The target was an antibiotic biosynthesis monooxygenase from Gemmatimonadota, possibly a single domain of the full protein.

Target sequence: MPRTLTMSRVRVRAGAEGDYLAAIRELAALHEARGRHLWVFRGAGRPGRFLECSESRDADTHRTVAPATDGERRLEARIRAVAEYEPEAWDLWEEVRSES

The binder was a nanobody, starting from: QVQLVESGGGSVQAGGSLRLSCAASGSTSSIRVMGWFRQAPGKEREGVAALITHNGETYYADSVKGRFTVSLDNAKNTVYLQMNSLKPEDTALYYCAAATKVDRFLLSDLGYDYWGQGTQVTVSA

This is the structural model for those sequences.
Amino acid sequence: MPRTLTMSRVRVRAGAEGDYLAAIRELAALHEARGRHLWVFRGAGRPGRFLECSESRDADTHRTVAPATDGERRLEARIRAVAEYEPEAWDLWEEVRSES
Amino acid sequence: QVQLVESGGGSVQAGGSLRLSCAASGSTSSIRVMGWFRQAPGKEREGVAALITHNGETYYADSVKGRFTVSLDNAKNTVYLQMNSLKPEDTALYYCAAATKVDRFLLSDLGYDYWGQGTQVTVSA
């Protein structure tokens, strides 16, 4: 099964970067036990712009279909309050290997 | 704008089957995910199933896996929820929803932009 990736461009409201980063880091920590690894990159020279890169061993691991807890749902709400994602933000990409 | 109209709800005995339909109209080319949600009296609304329109991928809540199937008829802009082996705990008002982007949480109602009015499903013991 191919390694799976999402790359999500996001715009965060002016003044809200701290709130966004706190919430996304908490979410990433909750997902780590599920085998979903998240990196967040700041847009070089582009205030308020971020890239979320998330990786899993396969598509089934990568897609959490619902927040597992009330806390996870509250994190989702916090992020949506301050961040706007591009339309293809969570479209899946699969690793292409020379032997696959 | 997108309009969603559900149909197919009703009453059935436990173990029975129902098929819900959701017809989409309006700016349907903008839709990237179709979802089914349900809300039982006194409970929060929960996601049941989702379908990503461009590739046909489907996702299900654990409580319905193996019993429910979501599918899409692109020619009719209609999504279906086939519900088999129904249980009393499946009793709820079922909503169709549509999203213009694939979200991190496919069964979170916060990710959906358009909603239908709901259709009641009642499963008697």

The site spanned helical residues of the target, including R63, R73, E76 and R80, and a strand and loop running from E84 to L92. Numbering is sequential along each chain, not an antibody scheme. All structures and binding changes were computed by a model, and none was measured. Each mutant was made from the running best and compared with it.

L106F changed a CDR3 leucine that lay against target R63. The predicted result was a large enhancement of binding, and this mutant became the running best. The pose shifted, with F106 and binder I52 both meeting target W90. Pairing an aromatic ring with the tryptophan probably helped, though the rearrangement may have contributed too.

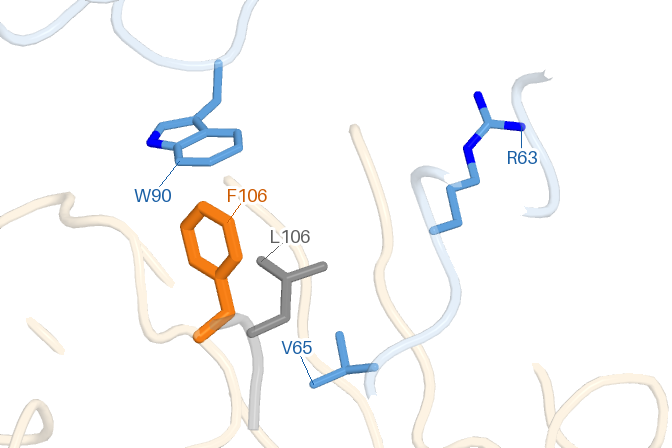
L106F near target R63, V65 and W90, with the old side chain gray, the new one orange and target residues blue. Dashes in these pictures mark polar contacts in a single prediction; the text counts only contacts that most of the models share.

H54R replaced a CDR2 histidine that touched target E88 and hydrogen-bonded to D91. This yielded a binder predicted to grip less firmly. The arginine formed a salt bridge with D91 and bonded to the P87 backbone, but binder K65 lost its salt bridge to target D60. Losses elsewhere may have outweighed the local gain.

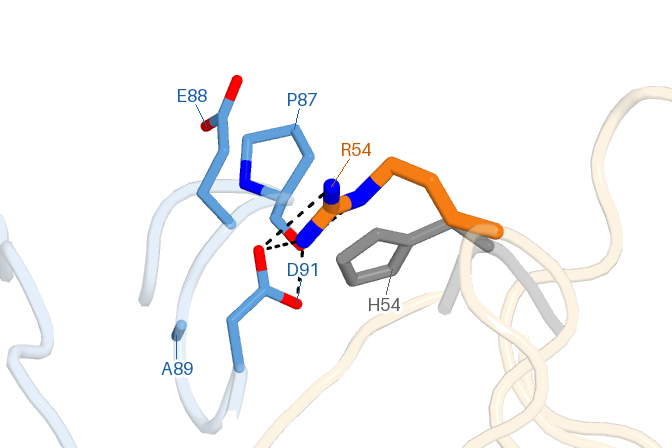
H54R beside target P87, E88 and D91.

E57Y removed a CDR2 glutamate that paired with target R63 and touched L92. The modelled association was disfavored relative to the running best. Tyrosine rested against D91 and L92, but the salt bridge was gone, as was the bond from binder Y59 to target H62. The ring apparently did not repay those polar contacts.

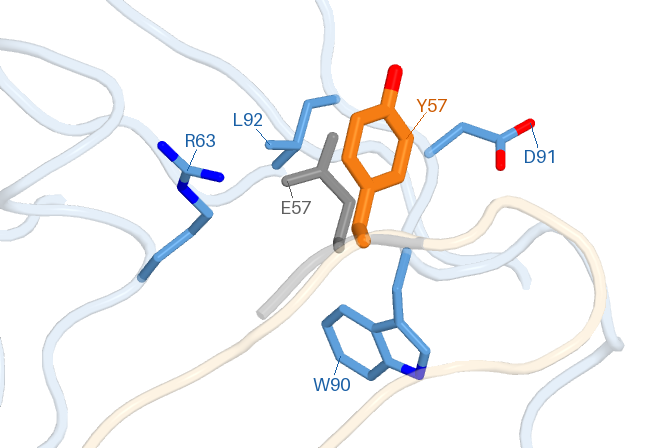
E57Y with target R63, D91 and L92.

I52P altered the CDR2 isoleucine lying against target W90. With it, the binder was predicted to hold the target less firmly. Proline made no lasting contact, so it probably gave up the tryptophan without offering anything in exchange.

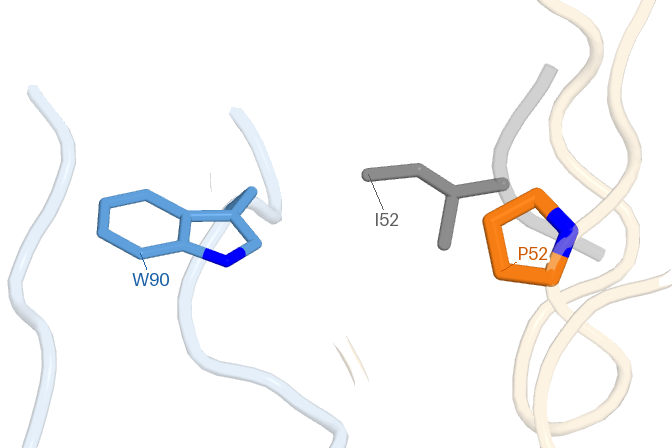
I52P next to target W90.

N55Y, Y59S and F105Y were made together. Binder N55 had bonded to target W90 and D91, Y59 had contacted H62 and R63, and F105 had sat among L27, E76, I79 and R80. The combination hurt predicted binding badly. The pose moved, Y105 bonded to target H31 and E76, and binder Y60 lost its backbone pairing with target R63 and V65. That loss may have mattered, but no single mutation could be blamed.

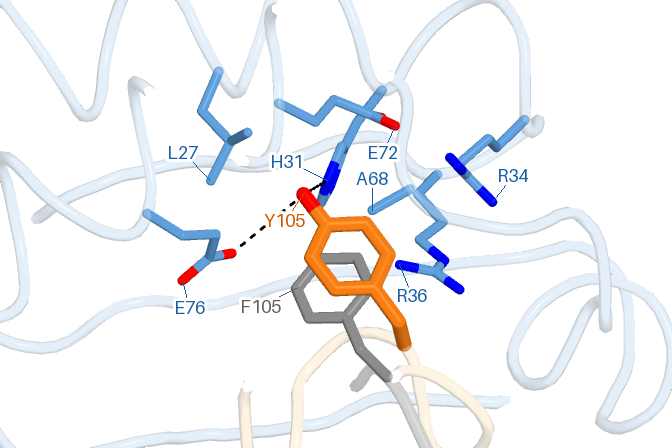
F105Y near target L27, H31 and E76, with the old binder laid onto the new pose.

L110F enlarged a CDR3 leucine that only grazed target R73, E76 and R80. Predicted binding was impaired. The ring reached R73 and E76, while binder N55 lost its bond to the target W90 backbone. Extra bulk on this charged patch may have disturbed the fit elsewhere.

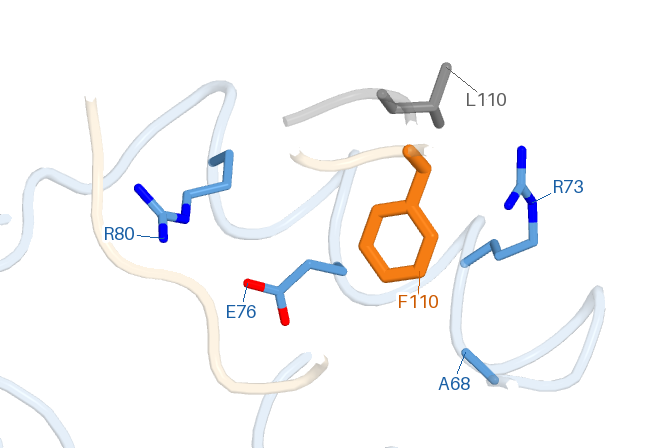
L110F with target R73, E76 and R80.

L110I swapped the same loosely engaged leucine for its isomer. The mutant was predicted to grip just as firmly, and leucine stayed. Isoleucine touched target E76 and little else changed, suggesting that the position tolerated a side chain of similar size.

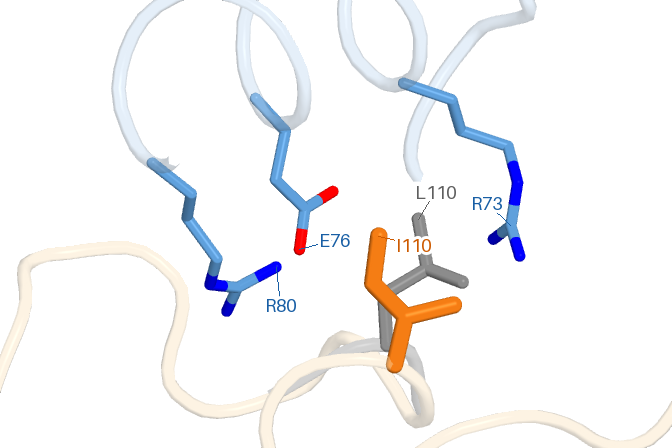
L110I with target R73, E76 and R80.

I52K and H54R together changed the residue against target W90 and the one contacting E88 and D91. The modelled association was favored, and the pair entered the running best. Both new residues formed salt bridges with target D91, and K52 also bonded to the backbone of P87 and A89. Since H54R alone had been unfavorable, lysine made the difference in this background, probably by supplying a charge suited to the acidic loop and its carbonyls.

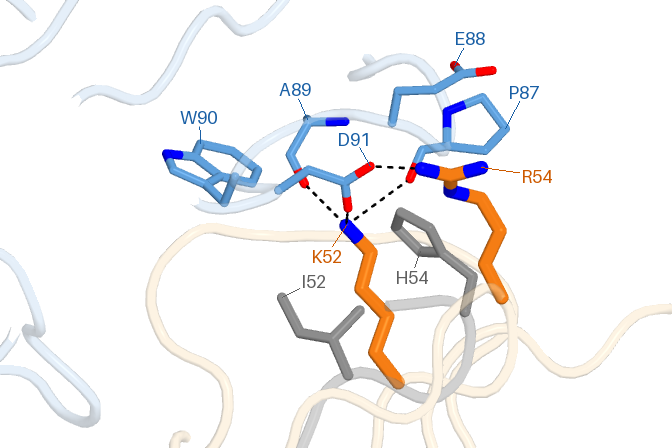
I52K and H54R along target P87, E88, A89, W90 and D91.

E57D shortened a glutamate that now lay close to the like-charged target D91 and bonded to the L92 backbone. The binder was predicted to hold less firmly. Aspartate remained near D91 but lost the bond, so it probably kept the repulsion without the compensation.

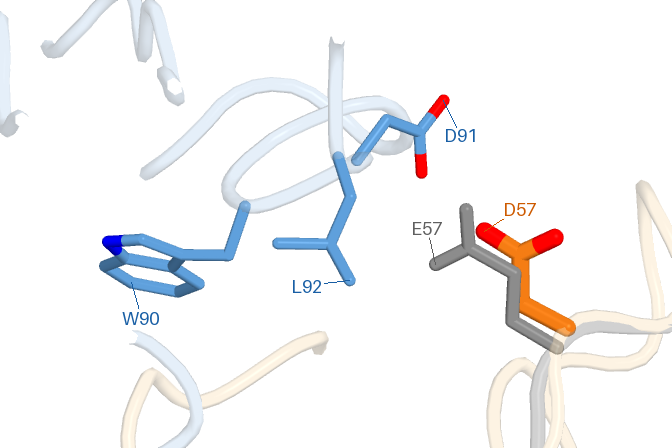
E57D near target D91 and L92.

A99R changed a CDR3 alanine with no lasting target contact. It hurt computed binding. The arginine came near target R80, and binder D103 no longer lay against that residue. Repulsion between the positive charges was a plausible cause.

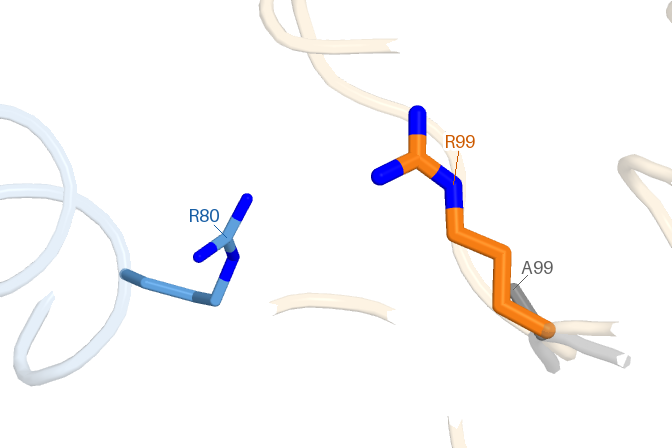
A99R near target R80.

N55D, D103T and R104T were combined. Binder N55 had bonded to target D91, D103 had paired with R80, and R104 had touched L27 and W90 while bonding to E52 and Y85. A large impairment was predicted. D55 put a negative charge beside D91, T103 hardly reached the target, and T104 kept only the contacts with L27 and W90. Repulsion and lost salt bridges could each have contributed.

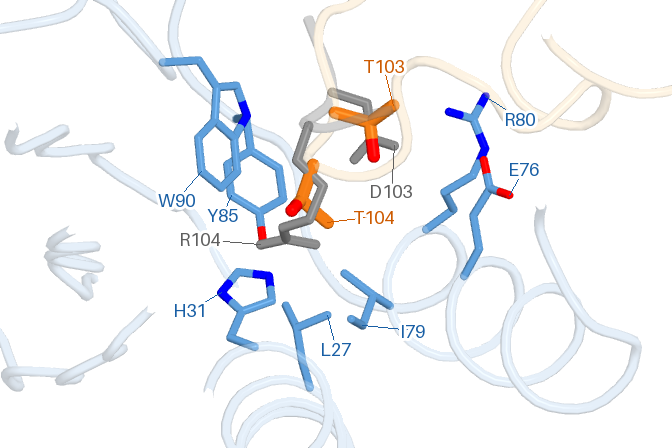
D103T and R104T with target L27, R80, Y85 and W90.

R104P replaced only that arginine, with its contacts to target L27, E52, Y85 and W90. The resulting binder was expected to grip less firmly. Proline nestled against Y85 and W90, but these ring contacts apparently did not make up for the lost salt bridge and hydrogen bond in this setting.

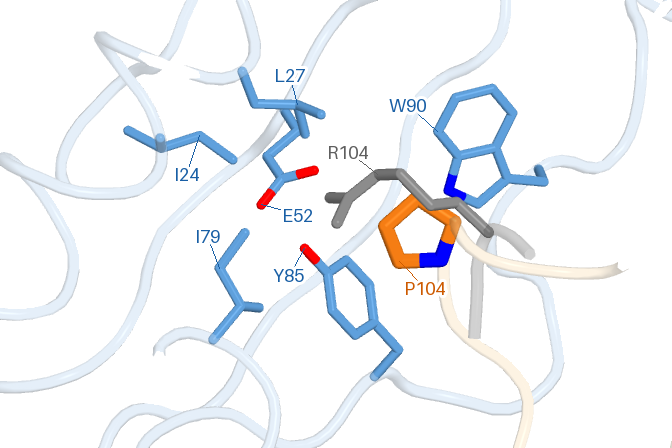
R104P among target L27, E52, Y85 and W90.

N55R, E57D and F105A changed the CDR2 residues bonded to target D91 and L92, plus the phenylalanine covering T64 to P67 and E76. The modelled association was strongly disfavored. R55 paired with D91, but binder R54 lost its own bridge there, D57 missed L92, and A105 touched only E76. Losing the large ring was a likely cost, though it was not tested alone.

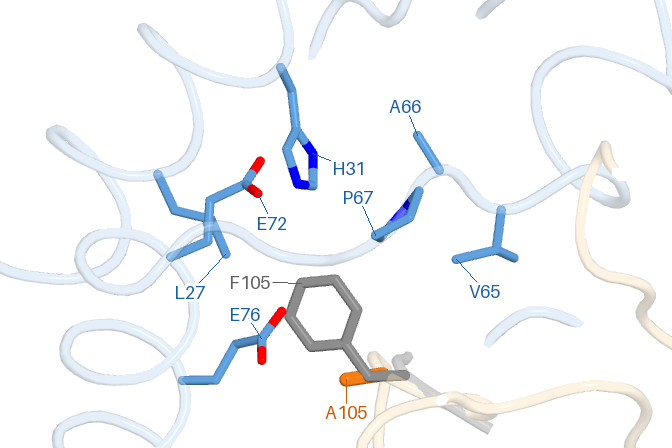
F105A with target V65, A66, P67 and E76.

E57D and R104P together replaced the glutamate bonded to target L92 and the arginine paired with target E52. The binder was predicted to hold less firmly. D57 kept the L92 bond this time, P104 met Y85 and W90, and binder T58 bonded to target R63. These contacts seemingly fell short of replacing those of the arginine.

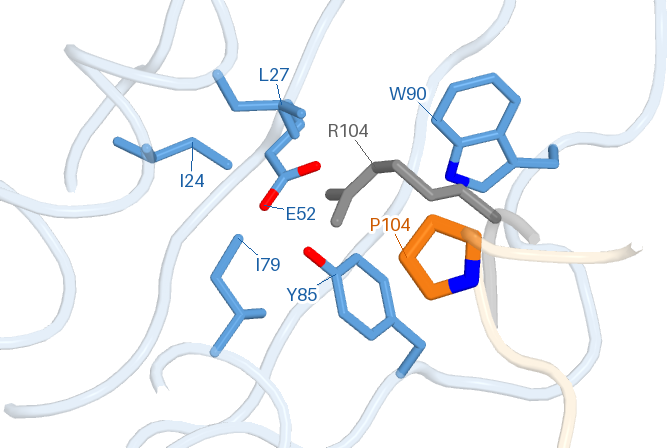
R104P, in the mutant also carrying E57D, with target E52, Y85 and W90.

R54Y, N55K and K101R changed the arginine and asparagine bound to target D91, along with a CDR3 lysine that brushed E84. They hurt predicted binding severely. Y54 touched only E88, while K55 and R101 scarcely reached D91 and R80, respectively. A weaker hold on D91 may have been responsible, though binder F105 also slipped off target T64 to A66.

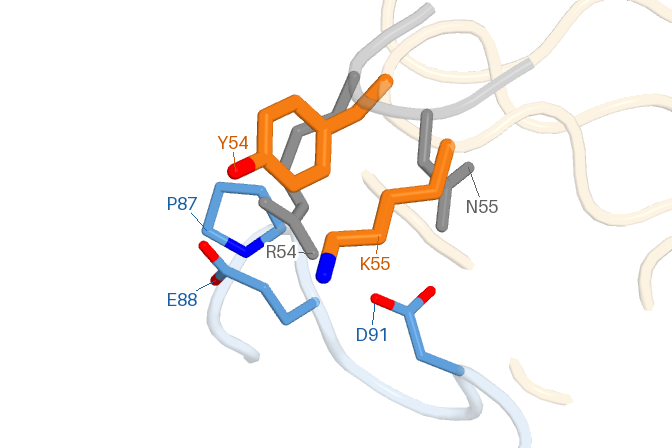
R54Y and N55K beside target P87, E88 and D91.

Y59H, K101R and V102A altered the tyrosine against target R63 and V65, the lysine near E84, and the valine against P87, A89 and W90. Computed binding was greatly impaired. H59 kept only R63, A102 kept only W90, and R101 pressed against target R80. Thinner packing and charge repulsion were both plausible causes.

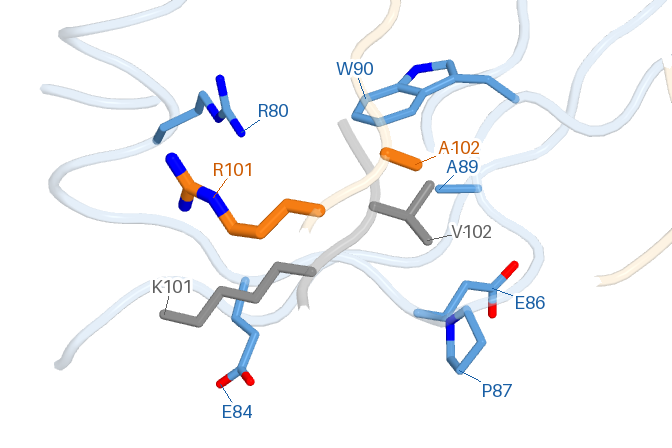
K101R and V102A with target R80, E84, P87, A89 and W90.

V102I slightly enlarged the valine resting on target P87, A89 and W90. This yielded a binder predicted to grip far less firmly. Isoleucine touched Y85 in place of P87, and binder K52 lost its bond to the P87 backbone. The space may have been tight, but the contacts did not explain so large a drop.

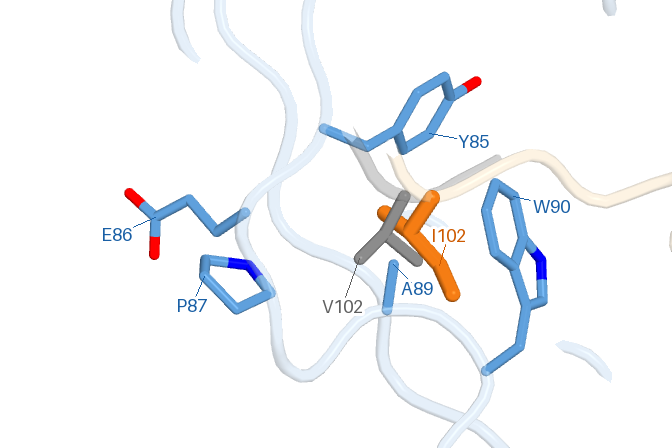
V102I among target Y85, P87, A89 and W90.

E57D, T58W and R104P were made together. Binder E57 had bonded to target L92, T58 had no stable contact, and R104 had reached L27, E52, Y85 and W90. The modelled association was favored, and all three were carried forward. W58 lay against target R63 and bonded to it through the backbone, P104 met Y85 and W90, and binder Y59 gained contacts with target H62 and W90. The same mutant without T58W had been unfavorable, so tryptophan tipped the balance, probably by offering the arginine a broad aromatic face.

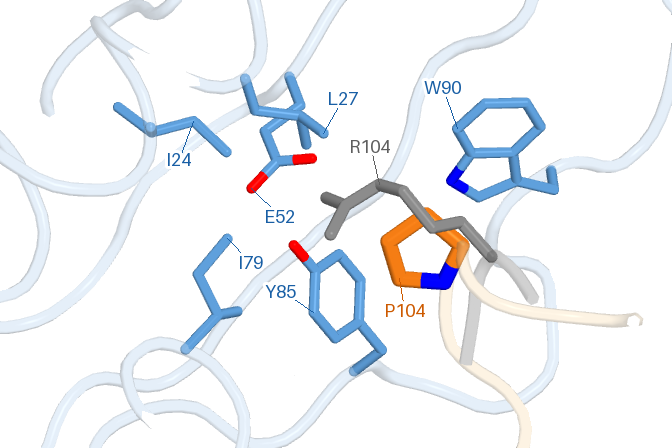
R104P, in the mutant also carrying E57D and T58W, with target E52, Y85 and W90.

Y59F, V102R and S108P changed the tyrosine bonded to target H62 and the W90 backbone, the valine against A89, and the serine bonded to E76. The binder was predicted to hold much less firmly. F59 and P108 lacked the hydroxyls for those bonds, R102 approached target R80, and binder D103 lost its salt bridge to R80. Any of these could have contributed.

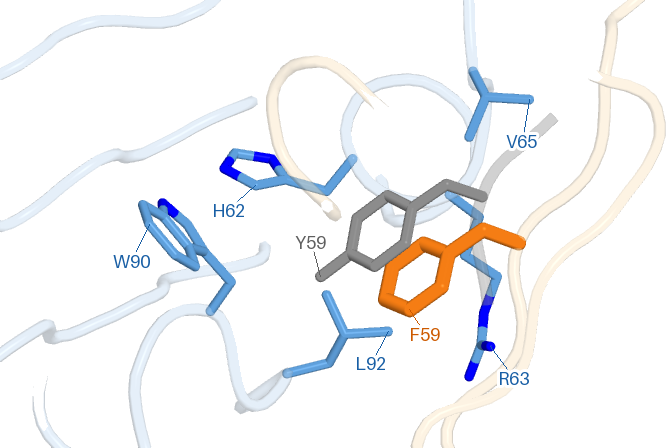
Y59F with target H62, R63, V65 and W90.

The best design overall carried I52K, H54R, E57D, T58W, R104P and L106F. Its interface was modelled with confidence, and it was predicted to bind far better than the start.

Final sequence: QVQLVESGGGSVQAGGSLRLSCAASGSTSSIRVMGWFRQAPGKEREGVAALKTRNGDWYYADSVKGRFTVSLDNAKNTVYLQMNSLKPEDTALYYCAAATKVDPFFLSDLGYDYWGQGTQVTVSA

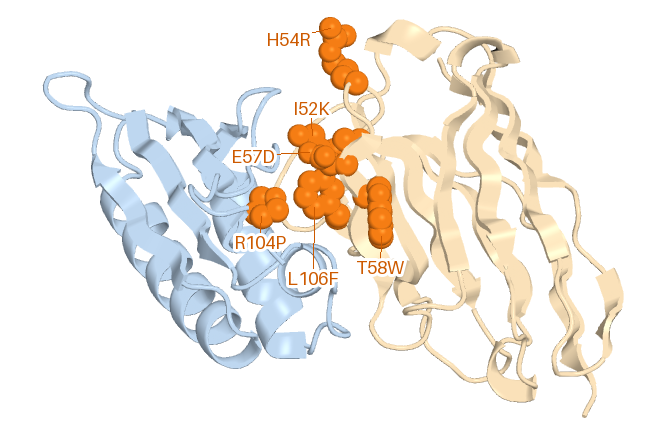
The final complex, with the target pale blue, the binder pale orange and side chains that differ from the start as orange spheres.

The predictions favored aromatic binder residues at 106, against target W90, and at 58, against target R63. They also favored lysine at 52, alongside R54, to engage target D91 and the nearby backbone. The interface further rested on binder Y59 bonding to target H62 and W90, Y60 pairing with the backbone of target R63 and V65, and F105 lying among target L27, E76, I79 and R80. Acidic binder residues at 103 and 109 met target R80 and R73, while the hydroxyl of binder S108 met target E76.

The predictions argued against added arginines near target R80, extra bulk at binder positions 102 and 110, and proline at 52. Combinations that removed the hydroxyl at 59 or the ring at 105 also fared badly. Context mattered: H54R, E57D and R104P each lowered predicted binding alone, and were favored only in mutants that also carried I52K or T58W.